User: The target is the LOC100049121 protein from Anura: MMCGGTGKQRAADTEVQEICEKVKAEFVQKSGVNSSVFEAVSYKTQVVAGTNYFIKAHIGGNKCAHLRVYKRLPHQQEVLSLDSFLLDKTMEEEIVYF
The starting antibody Fv is: VH: QVQLQESGPGLVKPSETLSLTCTVSGFSITRYRWHWVRQAPGKGLEWLGVIQFLGLTFYNTPFTSRLTISVDTSKNQFSLKLSSVTAADTAVYYCARLFFIDGSHWGQGTLVTVSS VL: EIVLTQSPDFQSVTPKEKVTITCRASQSLYPFLHWYQQKPDQSPKLLIKHASTLVSGIPSRFSGSGSGTDFTLTINSLEAEDAATYYCQQSFDDPPTFGQGTKLEIK

The two are predicted to dock like this:
């Protein structure tokens, strides 16, 4: 496995949407985004001591946010943290690491 | 297995309040968004509103003055109240989870008739 | 709000023929357009999600296409069980809206 290895871009699935749901409250609080639309579109992963998820989330209209969510290892109960996010992304913009 | 089931009175008098409850089983109502949609006899689908965790709501414009959607997390239910009903509010009422990554889930629908 | 206009409103069709139903949006919203089938006395059933993705368990004779404002549902080799009303729905922005419906009857 590569150090800091990356995954290819994938379409969102139910697991990734559950990750979005678990960090949604923190995202709303920190971003001030009050959109009722919040559906994952695509994501990339990065292997670290755990996994970083870089998620493109549709937040309504022609707007997306990119979320960085850190998922800890199983012996750490896979606790999630919303480490960073980018706003004002379009649907067409590809996920880049940040 | 996510299941949604509408319940409530099938007959409501004009000017009174229509009140329905959707019971969700197999999934926690504290996640995602929970919708109400109705369909008058022989007519198309009309979206009414949505609620998400923390009680945030959004209502379709024609209904903003009459519609209340609420959630009861202890019962895993969400509810609809539509005040000041008329015969035009006669419809089949559906509750739904409109989540398109793995499909959408709808209740079976319940007919509510507004009649004096 | 986003208006969805379906065409036609009604169509009587022969089994095994190809059927095309269109949905025109009042603004660009690809890929957030979905298709439902509704039979009498039943709740809507999702057929196509995100313009062109076939929902698991739906027969492959159903397909969706389109981009921007113009979307199409196609039924290749229509079967008798496909008699129903079809709706498009957008999830691009709140409020979600539906097309007015297209009723298909079998000759």
């Amino acid at each position: 496995m590569m150090c800091g290895g990356t995954g290819k871009q994938r379409a969102a699935d139910t697991e990734v949407q559950e990750i979005c749901e678990k960090v949604k409250a923190e995202f709303v609080q920190k971003s001030g985004v009050n959109s009722s639309v919040f559906e994952a579109v695509s994501y990339k992963t990065q292997v670290v001591a755990g996994t970083n998820y870089f998620i493109k989330a549709h937040i309504g209209g022609n707007k997306c946010a990119h979320l960085r969510v850190y998922k800890r290892l199983p012996h750490q109960q896979e606790v999630l943290s919303l480490d960073s996010f980018l706003l004002d992304k379009t649907m067409e913009e590809e996920i880049v690491y940040f | 297995q996510v299941q949604l089931q509408e319940s409530g009175p099938g007959l409501v008098k004009p000017s009174e309040t229509l009140s329905l409850t959707c019971t969700v089983s197999g999934f926690s109502i504290t996640r995602y968004r929970w919708h109400w949609v109705r369909q008058a006899p022989g007519k198309g689908l009309e979206w009414l509103g949505v609620i998400q965790f923390l009680g945030l709501t959004f209502y379709n414009t024609p209904f903003t003055s009459r519609l209340t959607i609420s959630v009861d997390t202890s019962k895993n239910q969400f509810s609809l109240k539509l005040s000041s009903v008329t015969a035009a509010d006669t419809a089949v009422y559906y509750c739904a989870r409109l989540f398109f990554i793995d499909g959408s889930h709808w209740g079976q629908g319940t007919l509510v008739t507004v009649s004096s | 709000e986003i208006v969805l206009t379906q065409s036609p409103d009604f169509q009587s069709v022969t089994p095994k023929e190809k059927v095309t139903i269109t949905c025109r949006a009042s603004q660009s919203l690809y890929p957030f357009l979905h298709w439902y089938q509704q039979k009498p006395d039943q709740s809507p059933k999702l057929l196509i999600k995100h313009a062109s993705t076939l929902v698991s368990g739906i027969p492959s004779r159903f397909s969706g296409s389109g981009s921007g404002t113009d979307f199409t549902l196609t039924i290749n080799s229509l079967e008798a069980e496909d008699a129903a009303t079809y709706y498009c729905q957008q999830s691009f922005d709140d409020p979600p809206t539906f097309g007015q419906g297209t009723k298909l009857e079998i000759k």
Where do they meet?

Advisor: The site spans a target helix including E18, E21 and K24, a loop around S36, and nearby strands carrying E39 and H58. All structures and binding effects here are computed and would need experiments to confirm them. Antibody residues carry H: or L:, target residues have no prefix, and numbering is sequential along each chain.

User: As a first step, does H:F53Y leave binding intact?

Advisor: No, it impairs predicted binding. In CDR-H2, H:F53 rests against K24 and A25, whereas tyrosine finds no steady contact, and H:Y32 loses its packing against E18. The added hydroxyl may suit this patch poorly.

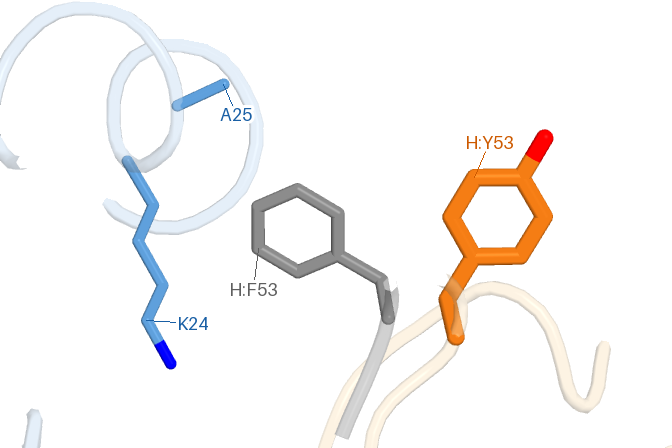
H:F53Y beside K24 and A25, with the old side chain gray, the new one orange and target residues blue. Dashes in these pictures mark polar contacts in a single prediction; a bond that most other predictions lack is treated as absent in the text.

User: Does L:F32E do anything to binding at all?

Advisor: Yes, it greatly weakens predicted binding. The CDR-L1 phenylalanine lies against H58 and M91, a contact that charged glutamate probably cannot replace. The variant has no reliable pose to check this against.

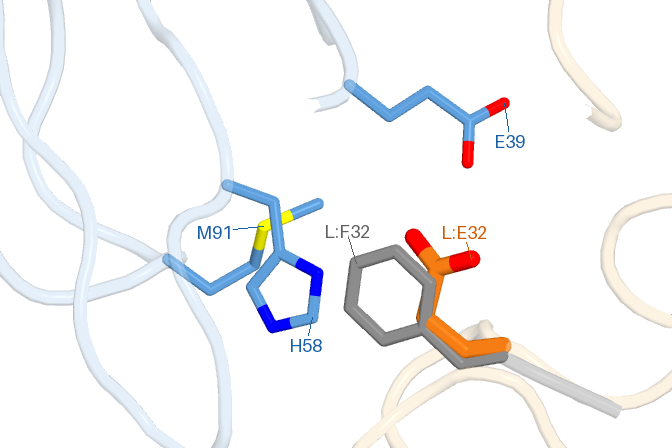
L:F32E overlaid on the earlier pose, near E39, H58 and M91.

User: What is your best estimate of whether L:F32Y strengthens, weakens or preserves binding?

Advisor: Weakens it greatly, by this estimate. Tyrosine keeps the ring that meets H58 and M91, yet the complex cannot be modelled confidently. Perhaps even a hydroxyl is too bulky or polar here. L:F32 stays.

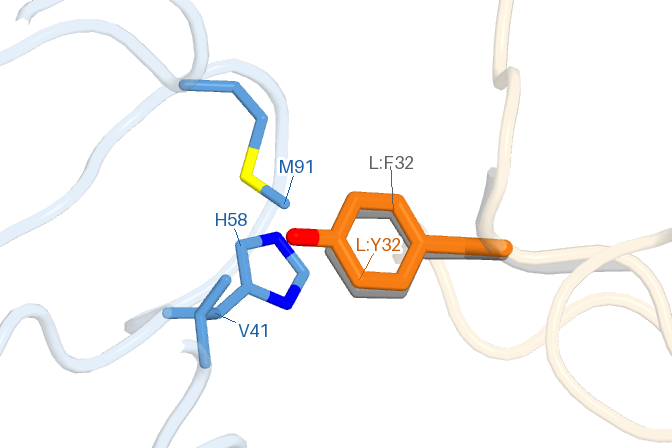
L:F32Y overlaid on the earlier pose, near V41, H58 and M91.

User: Summarise the binding consequence of L:D94V.

Advisor: Greatly enhanced predicted binding, making this the best design so far. The CDR-L3 aspartate hydrogen-bonds to S36, while valine only grazes S36 and V37. Elsewhere, H:Q52 gains a hydrogen bond to N34, but the contacts hardly explain so large a gain.

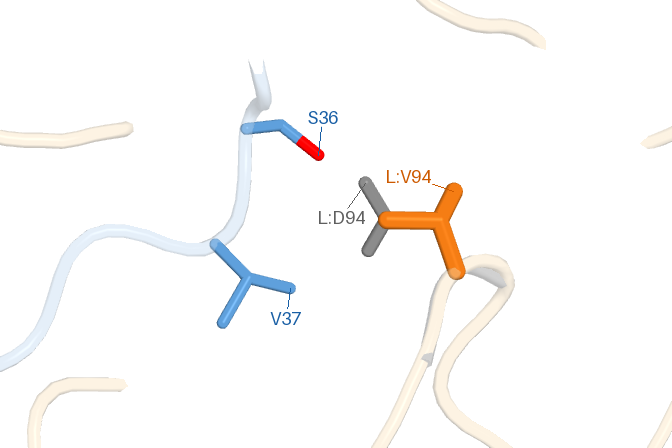
L:D94V beside S36 and V37.

User: Do H:R33H, H:D102E, L:F32T and L:F92I together leave binding intact?

Advisor: No, they severely impair predicted binding, and no trustworthy pose emerges. They replace H:R33, which forms a salt bridge with E21, H:D102, which brushes T14, and the rings meeting H58, M91, G61 and N62. No single mutation can be blamed, and none is kept.

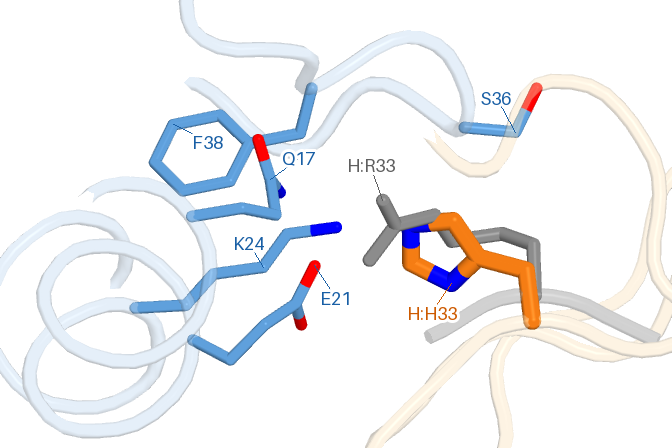
H:R33H overlaid on the earlier pose, near E21, K24, S36 and F38.

User: Does H:D102L affect binding at all?

Advisor: Not really, it's predicted to be neutral. Where the CDR-H3 aspartate skims T14, leucine packs against T14, Q17 and E18, and its neighbours gain contacts too. However, H:R31 and H:Y32 lose some helix contacts, which may cancel the benefit. H:D102 stays.

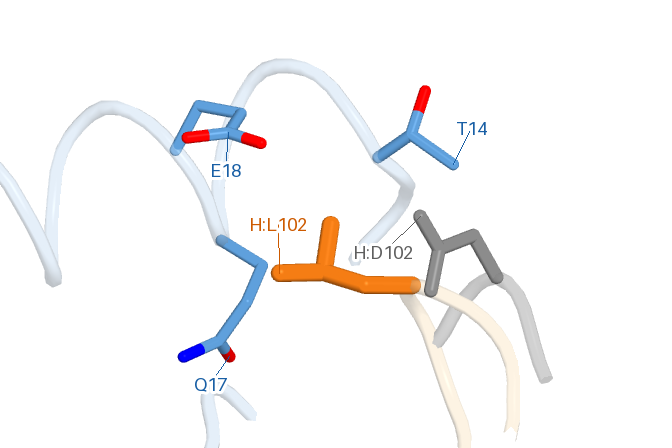
H:D102L near T14, Q17 and E18, with the old binder overlaid on the new pose.

User: Would you estimate that H:R33S strengthens, weakens or preserves binding?

Advisor: Weakens it sharply, by this prediction. Although close to the like-charged K24, this CDR-H1 arginine pairs with E21 and hydrogen-bonds to the backbone of S36 and F38. Serine, short and uncharged, scarcely reaches K24 and S36, and the H:Q52 bond to N34 also goes.

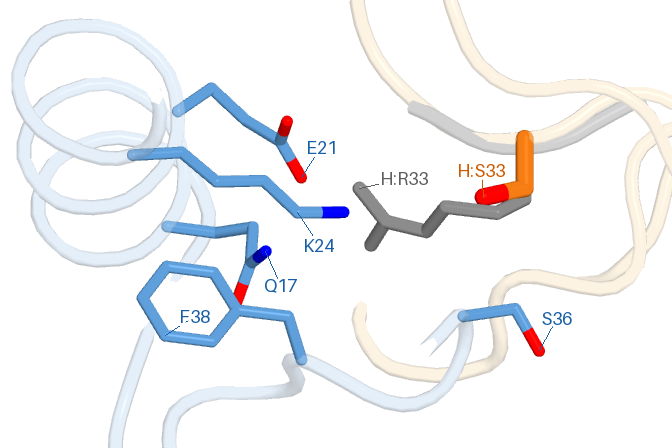
H:R33S among E21, K24, S36 and F38.

User: Sum up what H:R33Q does to binding.

Advisor: Greatly reduced binding is predicted. Glutamine is longer than serine but only brushes E21, K24, S36 and F38, without arginine's salt bridge or backbone bonds. Polarity alone seems insufficient, so H:R33 stays.

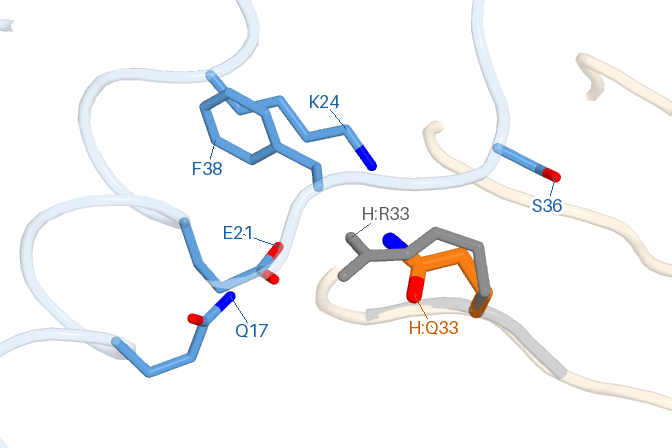
H:R33Q among E21, K24, S36 and F38.

User: Does combining H:T30N, H:R31Y, H:F53V and L:V94D leave binding intact?

Advisor: Yes, and it improves predicted binding, becoming the best design so far. In CDR-H1, H:R31Y gives up a salt bridge with E18 and lays a ring against E21 and K22, while H:30 has no steady contact either way. H:V53 nestles against K24 and A25, which phenylalanine no longer holds in the L:V94 design, and H:L54 gains A25 and V28. The restored L:D94 hydrogen-bonds to S35 and S36. Better helix packing may outweigh the contacts lost at E18, but this step cannot assign individual credit.

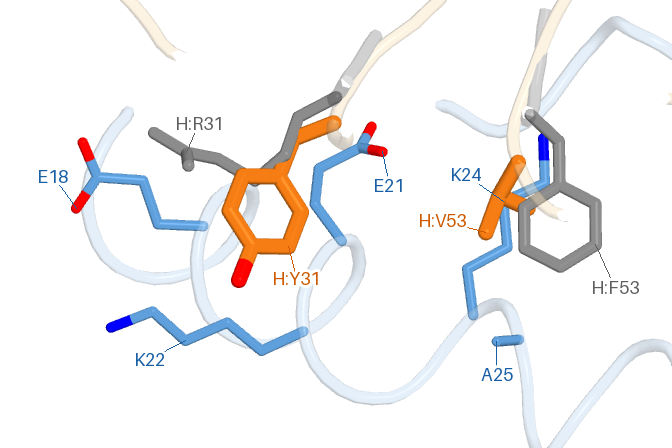
H:R31Y and H:F53V beside E18, E21, K22, K24 and A25.

User: Does H:R33W do anything to binding?

Advisor: Yes, it greatly weakens computed binding. Tryptophan leans on S35 and S36 but loses the E21 salt bridge and backbone hydrogen bonds, and H:Q52 loses its bonds to K24 and S35. Extra packing by H:F58 and H:F99 apparently cannot compensate.

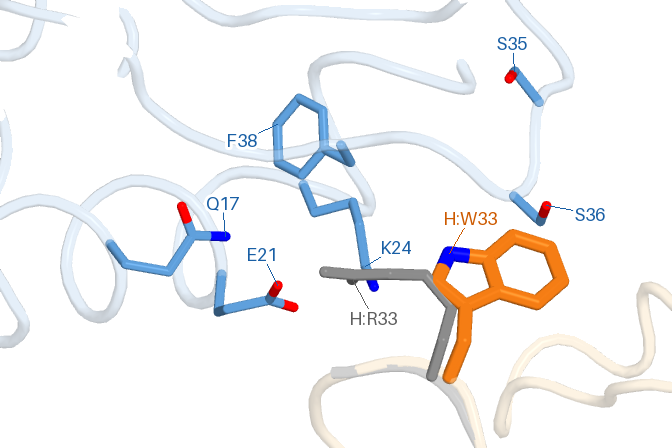
H:R33W near E21, K24, S35, S36 and F38.

User: What is your estimate for L:L29I: does it strengthen, weaken or preserve binding?

Advisor: Preserves it, by this prediction. Neither side chain at this CDR-L1 position steadily touches the target, which probably explains the indifference. The mutation is not kept.

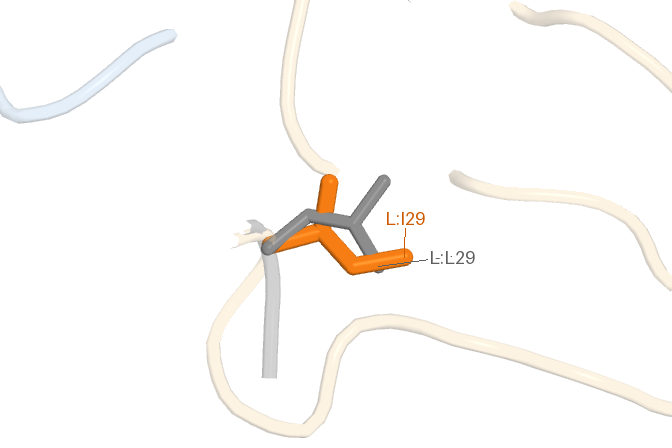
L:L29I, with no target residue close enough to draw.

User: Summarise the effect of L:F92N on binding.

Advisor: Reduced predicted binding. Asparagine keeps this CDR-L3 position's backbone hydrogen bond with G61 but loses the one to H58, along with the packing against G61 and N62. L:D93 also loses packing, suggesting that the ring helps seat the loop.

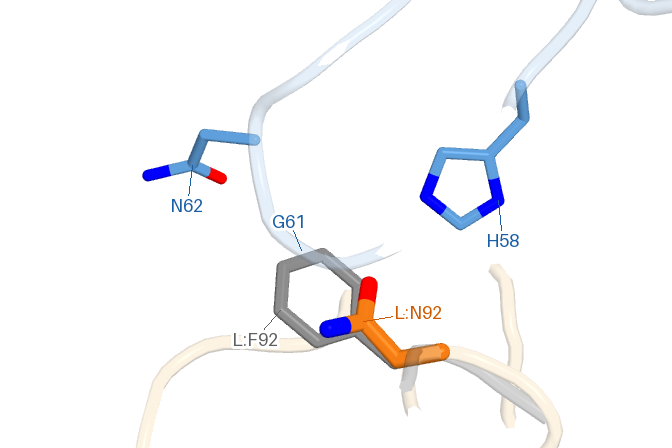
L:F92N beside H58, G61 and N62.

User: Does H:V53L leave binding intact?

Advisor: No, it impairs modelled binding. Leucine keeps K24 and A25 and reaches V28, but H:L54 loses A25, V28 and Q29. The longer side chain may crowd out its neighbour, so valine stays.

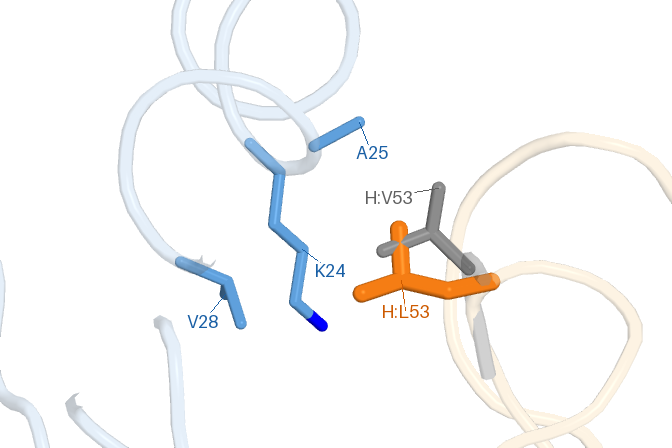
H:V53L beside K24, A25 and V28.

User: Do H:Y32R, H:V53I, L:S91L and L:D93S together change binding at all?

Advisor: Yes, they greatly weaken predicted binding. H:R32 still meets E21 but lacks tyrosine's Q17 packing and backbone hydrogen bond, and H:Y31 loses E21 and K22. L:S93 merely grazes G61, where aspartate packs and hydrogen-bonds. H:I53 keeps valine's contacts, and L:L91 presses more closely on V37. The losses probably dominate, though no mutation is isolated, and all are dropped.

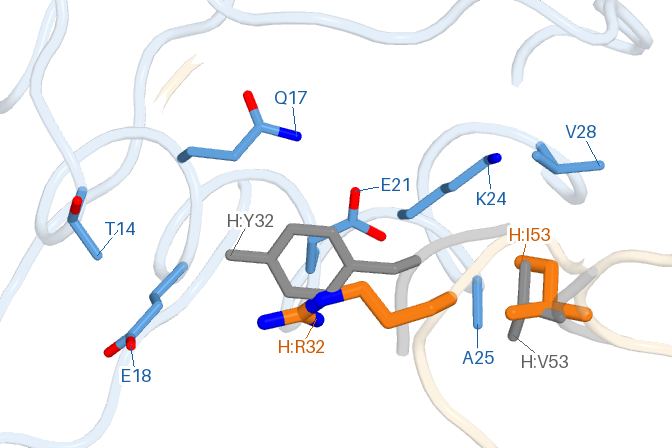
H:Y32R and H:V53I near Q17, E21, K24 and A25.

User: Could you estimate whether L:D94E strengthens, weakens or preserves binding?

Advisor: Strengthens, by this prediction, and it is kept. Glutamate retains the hydrogen bonds to S36 and packs against S35 and S36, giving up the bond to S35. H:V50 gains contact with S36, and H:Q52 and H:L56 with N34. Since valine also beats aspartate in an earlier background, and likewise brings H:Q52 to N34, the fit against this loop may matter more than charge.

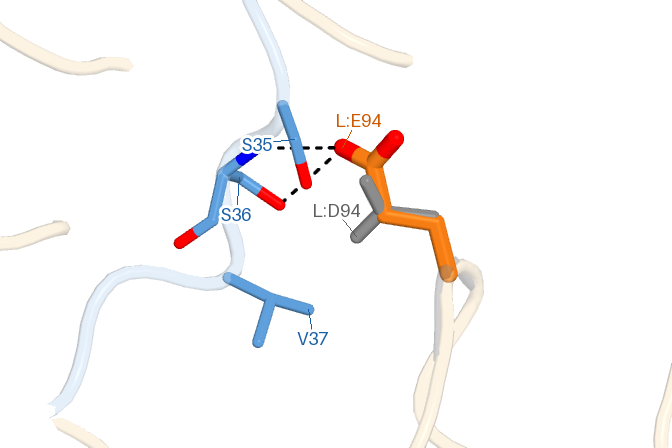
L:D94E beside S35, S36 and V37.

User: Which design is best overall?

Advisor: The one carrying H:T30N, H:R31Y, H:F53V and L:D94E, which has a confidently modelled interface and is predicted to bind far better than the start: VH: QVQLQESGPGLVKPSETLSLTCTVSGFSINYYRWHWVRQAPGKGLEWLGVIQVLGLTFYNTPFTSRLTISVDTSKNQFSLKLSSVTAADTAVYYCARLFFIDGSHWGQGTLVTVSS VL: EIVLTQSPDFQSVTPKEKVTITCRASQSLYPFLHWYQQKPDQSPKLLIKHASTLVSGIPSRFSGSGSGTDFTLTINSLEAEDAATYYCQQSFDEPPTFGQGTKLEIK

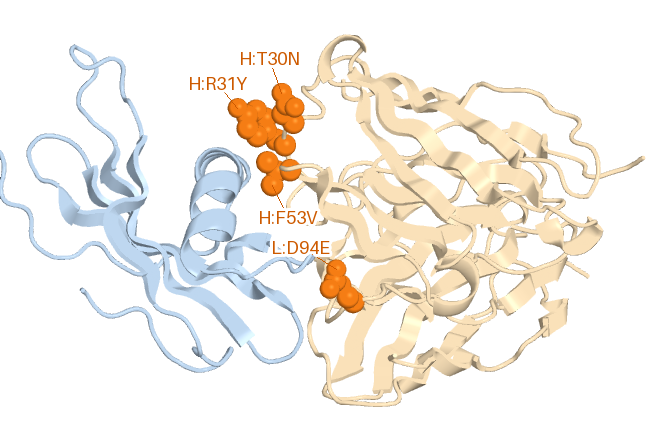
The final complex, with the target pale blue, the binder pale orange and side chains that differ from the start as orange spheres.

User: What does this target want from a binder?

Advisor: The predictions favor arginine at H:33, linking E21 to the backbone of S36 and F38, and phenylalanines at L:32 and L:92, against H58 and M91 and against G61 and N62 respectively. Along the helix they favor tyrosines at H:31 and H:32 and a compact valine at H:53 beside H:L54, though much of that evidence comes from combined mutations. At L:94, glutamate suits the S36 loop.

They disfavor replacing H:R33, making L:32 or L:92 polar, and putting tyrosine or leucine at H:53. Added contacts are best judged alongside what neighbouring residues lose.